# Design review: a minibinder against ribosomal silencing factor RsfS

The target is ribosomal silencing factor RsfS from a Lentisphaerota bacterium, and the starting design is a 65-residue minibinder with four helices. Every structure described here is a computed model, and every gain, loss or tie in affinity is an estimate rather than a measurement.

Target sequence: MRLWNPRRFAAGNPAGRKGATIKPAVLLKKMRAALADRKAEDMLAFDVRRVSDITDYVLLASAGSTPHLRALTEEMERVLEEQGVRQYRISGEPSTGWVVVDCLDVVAHLMLEDKRKYYALEELWERAPRVR

Starting binder: MSKLKQAVALLEKLKAEGKSNKEIYDALVAFFEGISAEEKLEKYGEEPETPADYVVLFAIDVYNR

Here is the predicted structure of the unmutated complex.
């Protein structure tokens, strides 16, 4: 049973083999800026490097509607492709109100406002530093 | 009580009962999704990852270290 390790490596190390990898903190900054440009709400970012073996950063953002959530998801895909990040996964659907963008070093939760309040995910990372 | 707080309470209960990480993972996934991990495996031939799976893995990572 694969209980552990959501930081799944594809066969090989594509970023290392291609000679260039965007730094996780820089990628986070670009993702946050793009979400802000698309008017995402209630954004929080956590530095989980000292408390997690899963990822380096967690990003939370709220959308006001399903079309808005879809636009945010598409913007994240655009940013990742633009930065040459080839190993990422989109889980969930905008129609459900909850999408996860997993690019290994950053895991972003994009959620409708009601889902954001219902799950209150920021409580998981109360012990982690916020990223300003 | 938020869904997350309910999930953490369930995690802590199962941990106190001596359950394995797999048992805790399966119980929390069922709590979030309304179907068991076993049911997902039967229907799909594997356990597909959903947004709730990320939360469950993080909860175990944070609370079971």
């Amino acid at each position: 049973m694969r209980l552990w390790n959501p930081r799944r490596f594809a066969a090989g190390n594509p970023a290392g083999r291609k000679g260039a990898t965007i730094k996780p903190a820089v990628l986070l900054k670009k993702m946050r800026a793009a979400l802000a440009d698309r008017k995402a709400e209630d954004m929080l970012a956590f530095d989980v490097r000292r408390v997690s073996d899963i990822t380096d950063y967690v990003l939370l953002a709220s959308a006001g509607s399903t079309p808005h959530l879809r636009a945010l998801t598409e913007e994240m895909e655009r940013v990742l492709e633009e930065q040459g990040v080839r190993q990422y996964r989109i889980s969930g659907e905008p129609s459900t109100g909850w999408v996860v963008v997993d690019c290994l070093d950053v895991v972003a939760h994009l959620m409708l406002e009601d889902k954001r309040k219902y799950y209150a995910l920021e409580e998981l990372w109360e012990r982690a530093p916020r990223v300003r | 009580m938020s869904k997350l707080k309910q999930a953490v309470a369930l995690l802590e209960k199962l941990k106190a009962e001596g359950k394995s990480n797999k048992e805790i993972y399966d119980a929390l996934v069922a709590f979030f999704e309304g179907i068991s991990a076993e049911e997902k495996l039967e229907k799909y031939g594997e356990e597909p990852e959903t947004p709730a799976d990320y939360v469950v893995l993080f909860a175990i990572d944070v609370y079971n270290r």

Binder helix 4 makes the most extensive contact. Its P51, Y54 and V55 lie over the target's sheet around W98 and V100, with Y54 hydrogen-bonded to target D102. Binder F58 rests among target I54, T55, V58 and W125, while binder D61 and R65 meet the target loop at S52 and D53. Helix 1 leans against the target's helical stretch from Y118 to L124.

Each round applies substitutions to the parent sequence, meaning the best design so far, and is judged against it.

## Round 1: K5R and E49Q

K5R and E49Q leave predicted affinity about the same. In helix 1, binder K5 touches target E123, and arginine turns this into salt bridges with E123 and E126. Loop residue 49 only grazes the target near S91 in either form. The new charge pairs bring no evident benefit, perhaps because water competes for them, and the parent stays.

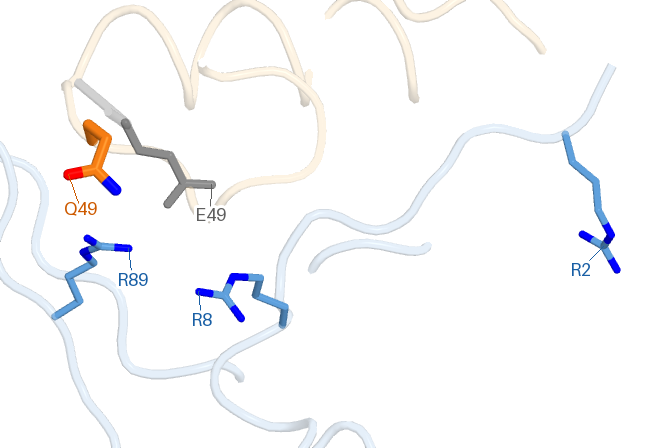
Binder E49Q near target R2, R8 and R89, with the old side chain in gray, the new one in orange and target residues in blue. In every panel, a dashed line is a polar contact in that particular model; the text goes by what most predictions agree on, which may be fewer bonds.

## Round 2: K3I and P51V

Predicted affinity decreases with K3I and P51V, and neither is kept. In the parent, binder K3 lies against target Y118 and Y119, and binder P51 sits on target S91, G92, W98 and V100. The variant cannot be placed reliably, so its contacts are unknown. Losing proline's compact ring may matter, but either substitution could be responsible.

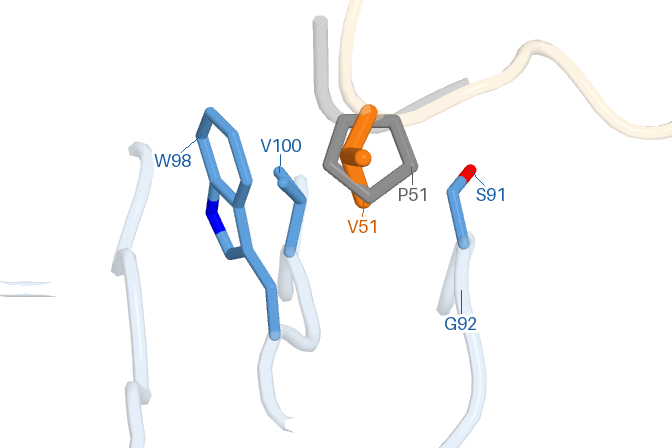
Binder P51V with target S91, G92, W98 and V100.

## Round 3: K3Q and E47V

Together, K3Q and E47V have a neutral predicted effect. Binder Q3 gives up lysine's contacts with target Y118 and Y119, while position 47 in helix 3 trades target M1 for F9. Neither original contact appears essential, and the parent is unchanged.

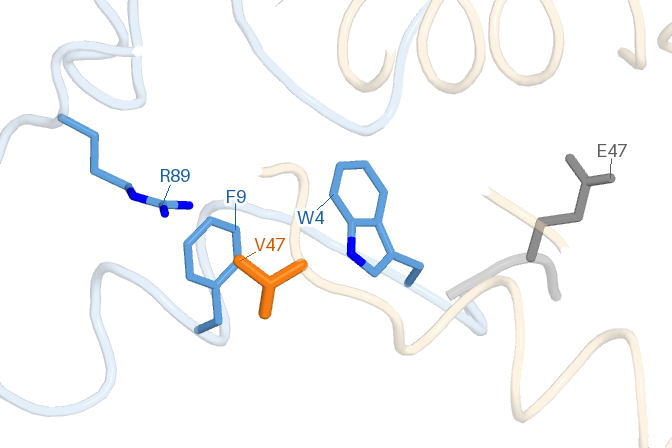
Binder E47V with target W4, F9 and R89, the old binder overlaid on the new pose.

## Round 4: E46D

E46D is expected to leave affinity essentially unchanged and is not adopted. The substitution shortens an acidic side chain in helix 3, and neither form makes lasting contact with the target.

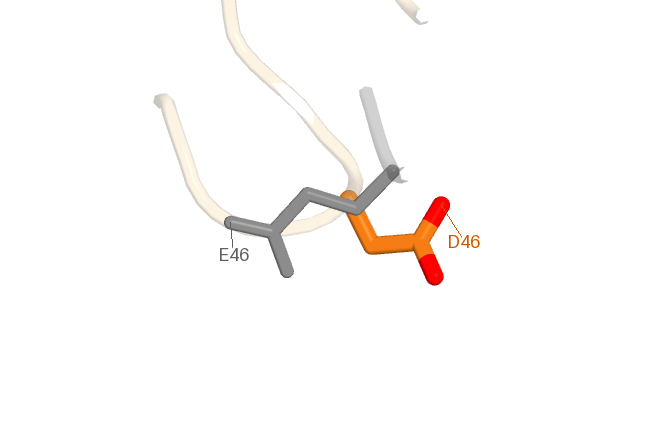
Binder E46D, with no target residue close enough to be drawn.

## Round 5: K40F and F58H

With K40F and F58H, predicted affinity increases greatly, and the variant becomes the parent sequence. Position 40 in helix 3 stays clear of the target before and after. At binder position 58, histidine keeps phenylalanine's contact with target W125, leaves I54, T55 and V58, and instead touches V107 and hydrogen-bonds to H109.

The whole binder shifts. Its K3 and L4 lose contacts with target Y118, Y119 and L121, while its E12 hydrogen-bonds to Y119 and its K15 to the backbone of Y118. A small polar ring plausibly suits a site offering both an aromatic surface and a hydrogen-bond partner, although an indirect contribution from K40F cannot be excluded.

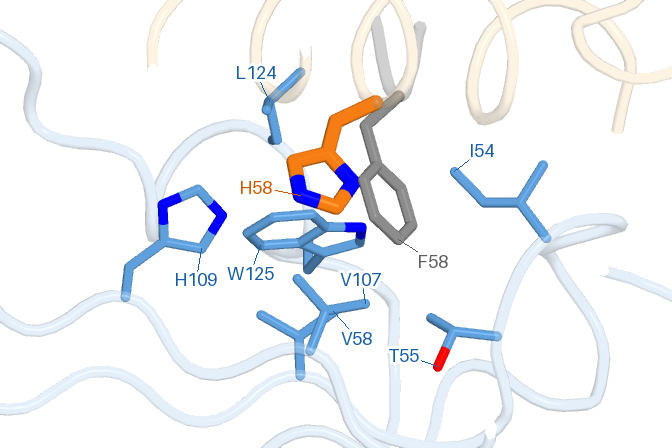
Binder F58H among target I54, T55, V58, V107, H109, L124 and W125.

## Round 6: A16G and V55R

The combination of A16G and V55R is expected to reduce affinity and is dropped. Glycine removes a faint contact with target Y118 and may loosen helix 1. In helix 4, arginine retains valine's contacts with target W98 and L121 and reaches Y119, which binder K15 no longer touches. A long, charged side chain may fit this largely hydrophobic patch poorly, but the two effects are not separated.

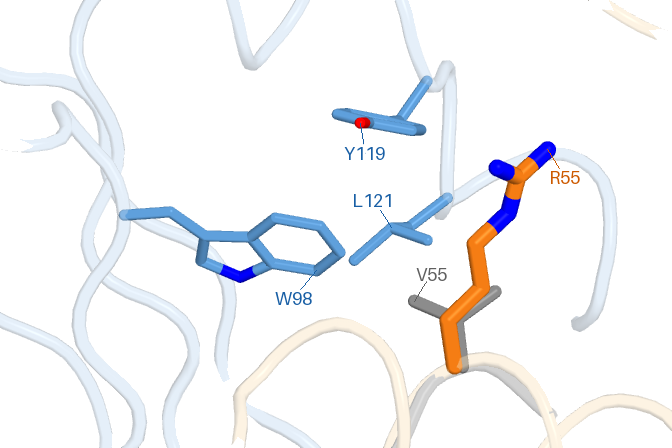
Binder V55R with target W98, Y119 and L121.

## Round 7: L41D and A52F

Predicted affinity decreases sharply under L41D and A52F, so the parent stands. Binder L41 in helix 3 rests against target W4, whereas aspartate makes no stable contact. Binder F52, despite its bulk, only brushes target W98 and Y119. The pose moves, costing binder K15 its hydrogen bond to the target Y118 backbone and binder E47 its contact with W4. Replacing a hydrophobic contact with a charge is one likely cause, and poor accommodation of the new ring is another.

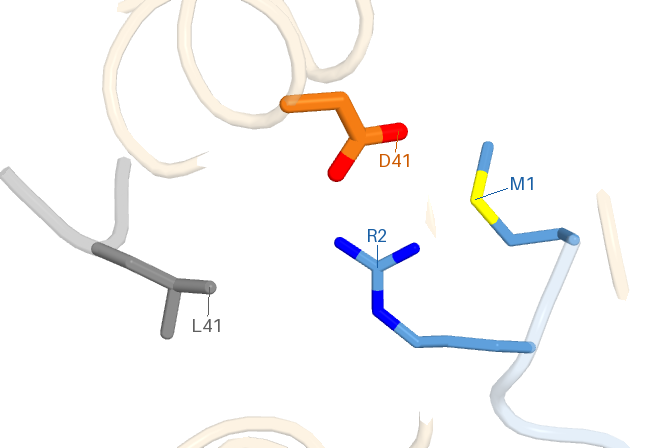
Binder L41D with target M1 and R2, the old binder overlaid on the new pose.

## Round 8: P48Y

P48Y makes no appreciable difference to predicted affinity and is not retained. The binder's loop proline touches target W4 and forms a backbone hydrogen bond to R89, while tyrosine merely skims R89. New contacts from binder A52, L57 and H58, to target W98, I54 and L124 respectively, may offset these and other losses.

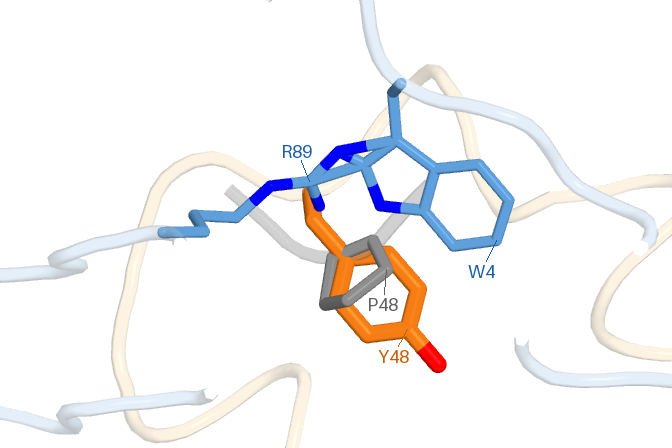
Binder P48Y with target W4 and R89.

## Round 9: V62Q

Predicted affinity holds steady with V62Q, leaving the parent in place. This helix 4 position keeps its contact with target W125 and gains a hydrogen bond to the backbone of target V51. The bond may only repay the cost of taking an amide out of water.

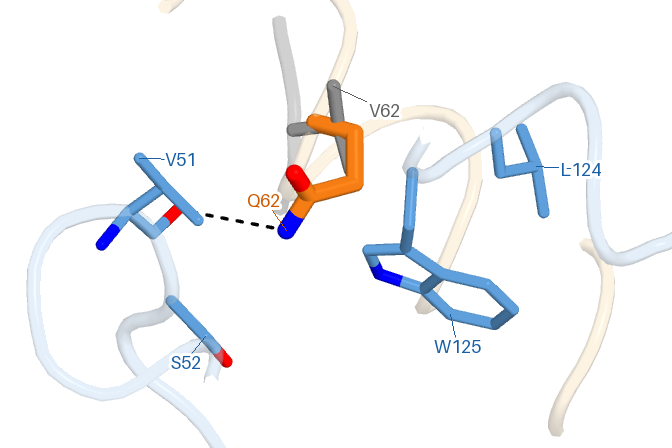
Binder V62Q with target V51, S52, L124 and W125.

## Round 10: A52Q

A52Q is expected to enhance affinity and enters the parent sequence. Alanine in helix 4 scarcely reaches target W98, whereas glutamine lies against it. A flexible side chain can probably cover the indole ring while keeping its polar tip solvated. Contact alone may not be the whole explanation, since A52 also reaches W98 in the neutral round 8 variant.

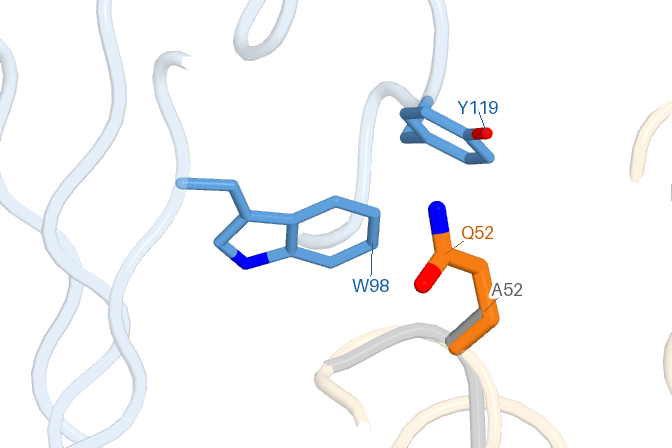
Binder A52Q with target W98 and Y119.

## Round 11: E42K and H58E

Predicted affinity decreases when E42K accompanies H58E, and both are set aside. Binder position 42 is away from the target in either form. Binder E58 hydrogen-bonds to target H109 and W125 but loses histidine's contacts with V107 and L124. Binder N21, L41 and R65 also lose contacts. The likelier cause is position 58, where a carboxylate would be costly to bury and lacks a ring to cover nonpolar neighbors.

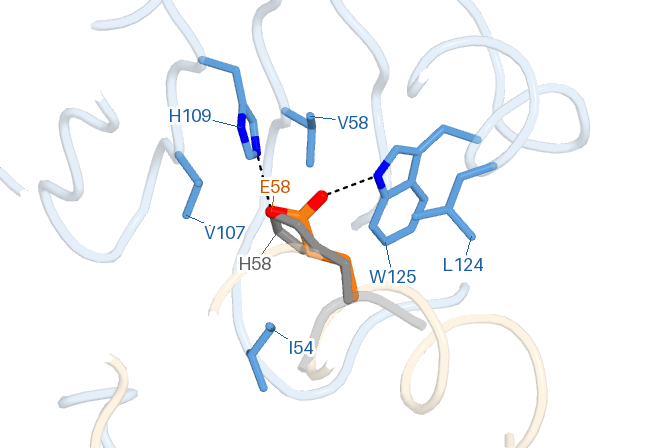
Binder H58E among target I54, V58, V107, H109, L124 and W125.

## Round 12: P48F and V62I

P48F with V62I increases predicted affinity, and both are carried forward. Binder F48 loses proline's contact with target W4 but, unlike the earlier tyrosine, preserves the backbone hydrogen bond to R89. Binder I62 keeps target W125 and exchanges L124 for V51 and S52, suggesting that its extra carbon fills space beside that loop.

Elsewhere, binder L41 moves from target W4 to I54, binder G45 gains a backbone hydrogen bond to R89, and binder Q52 gains a hydrogen bond to Y119. Binder E47 loses a salt bridge to R89. The credit belongs to the pair, as neither substitution is tested alone.

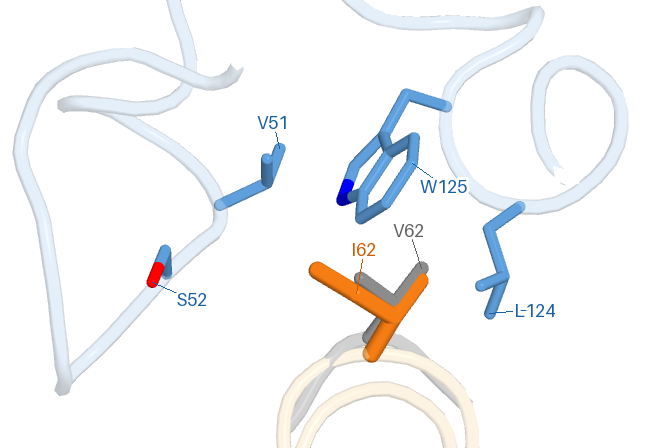
Binder V62I with target V51, S52, L124 and W125.

## Round 13: N21L

N21L is expected to reduce affinity and is rejected. From helix 2, binder N21 hydrogen-bonds to target E123 and to the backbone of Y119 and A120. Leucine is similar in size and still touches E123, but can make none of these bonds. As the only substitution, it points to a need for polar groups here.

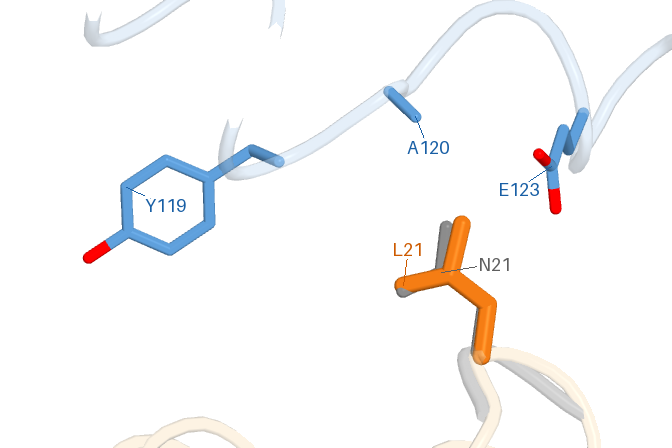
Binder N21L with target Y119, A120 and E123.

## Round 14: P51L and I62V

A large decrease in predicted affinity follows P51L and I62V, and the parent is retained. Binder L51 touches the same target residues as proline: S91, G92, W98 and V100. Binder V62 withdraws from target V51 and S52, returning to L124 alongside W125. The bond from binder G45 to target R89 and the contact of binder Q52 with W98 both disappear. Leucine may hold the helix off the sheet, though undoing V62I could account for part of the loss.

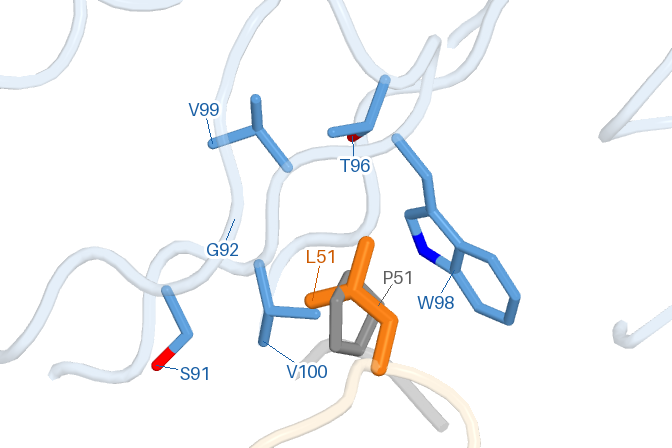
Binder P51L with target S91, G92, T96, W98, V99 and V100.

## Round 15: H58Y

Predicted affinity decreases with H58Y, so histidine stays. Tyrosine keeps the hydrogen bond to target H109 and the contacts with L124 and W125, and also presses against I54 and H109. Binder Y54 meanwhile gains target V107 and loses S91. The contacts show no obvious defect, although the larger ring may crowd the site. As with glutamate, bonding to H109 is not enough.

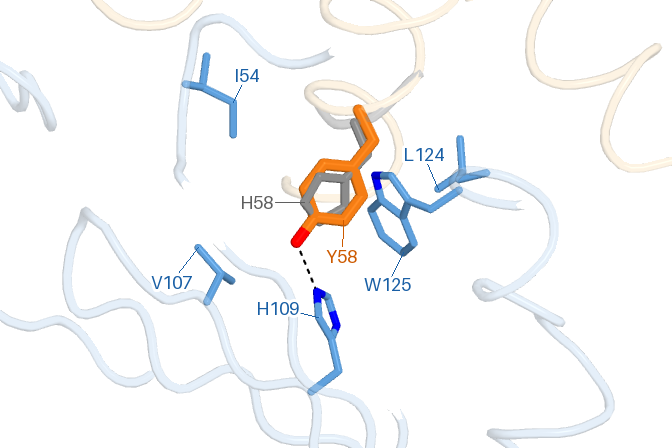
Binder H58Y among target I54, V107, H109, L124 and W125.

## Round 16: E12I and E38L

E12I and E38L produce no clear change in predicted affinity and are not kept. Binder I12 loses glutamate's hydrogen bond and contact with target Y119, while binder L38 in helix 3 settles against target D53, which glutamate only grazes. Either both changes are minor or they cancel.

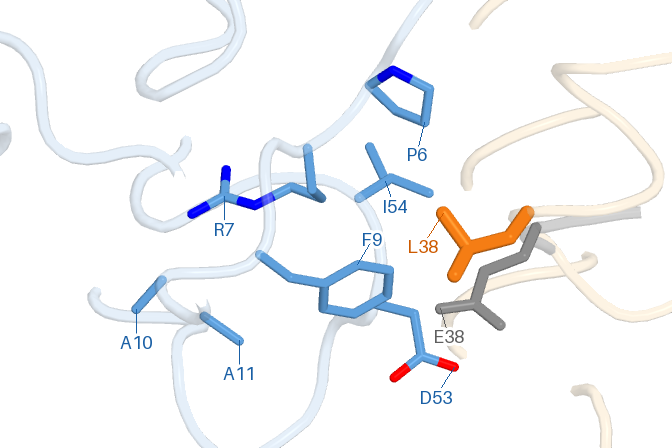
Binder E38L with target P6, R7, F9, D53 and I54.

## Round 17: A37W and G45V

A37W and G45V, both in helix 3, are expected to reduce affinity and are discarded. Tryptophan turns alanine's faint contact with target D53 and I54 into a firm one and hydrogen-bonds to D53. Valine touches target W4 but loses glycine's backbone bond to R89. Binder L41 also leaves target I54, and binder Q52 loses its bond to Y119. The added bulk seems to displace useful interactions, with neither substitution singled out.

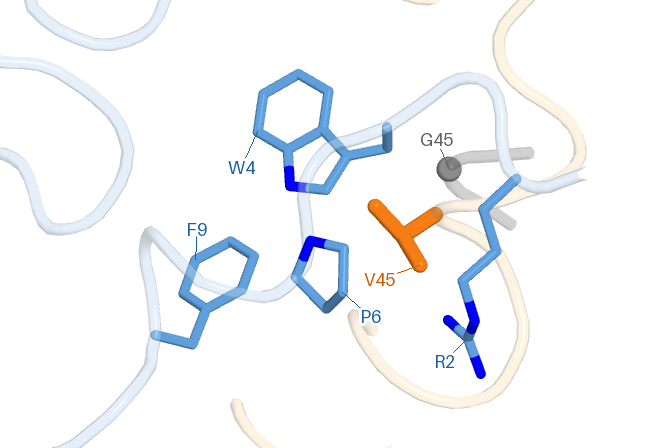
Binder G45V with target R2, W4, P6 and F9.

## Round 18: E38S

E38S is neutral for predicted affinity, and the parent remains. Like glutamate, serine at binder position 38 makes only marginal contact with target D53. Removing a negative charge near that aspartate brings no apparent benefit, consistent with a peripheral position.

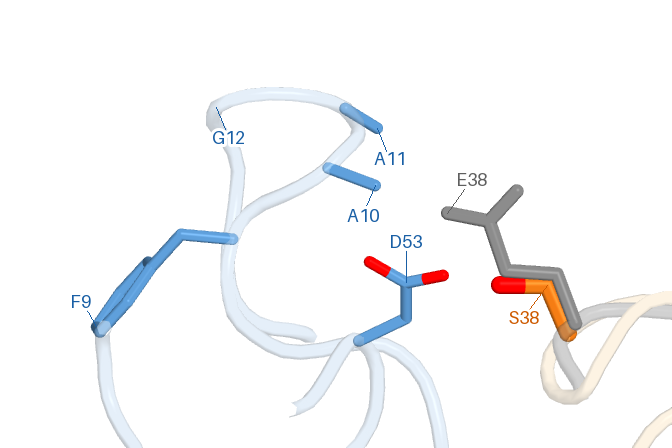
Binder E38S with target F9, A10, A11, G12 and D53.

## The final design

The best design overall is the round 12 variant, which carries K40F, P48F, A52Q, F58H and V62I. Its predicted affinity is far higher than that of the starting design, and its interface is modelled with confidence.

Final binder: MSKLKQAVALLEKLKAEGKSNKEIYDALVAFFEGISAEEFLEKYGEEFETPQDYVVLHAIDIYNR

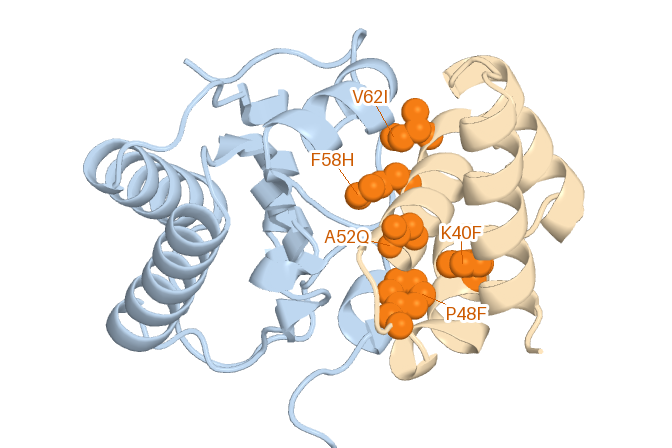
The final complex, with the target in pale blue, the binder in pale orange and side chains that differ from the start as orange spheres.

## What this target wants from a binder

The predictions favor an interface built around helix 4. At binder position 58, they prefer a compact polar ring, histidine, that bonds to target H109 and lies against L124 and W125. Over the sheet, they favor proline at 51, flexible glutamine at 52 against target W98, and a small hydrophobic residue at 55. Isoleucine at 62 fits between target V51, S52 and W125. Binder Y54 and D61 hydrogen-bond to target D102 and S52 in both the starting and final models, but are never varied.

Outside that helix, the models favor asparagine at binder position 21 for its bonds to the target's Y119 to E123 segment. They also favor hydrophobic L41 against target I54, and G45 and F48 with their backbones bonded to target R89. Binder positions 38 and 46 appear tolerant.

The clearest changes to avoid, each tested alone, are leucine at 21 and tyrosine at 58. Paired substitutions also caution against replacing P51, placing a charge at 41, 55 or 58, and adding bulk at 37 and 45 or an aromatic ring at 52. Extra salt bridges or hydrogen bonds at the edges do not by themselves raise predicted affinity, and any new contact should be weighed against those it displaces.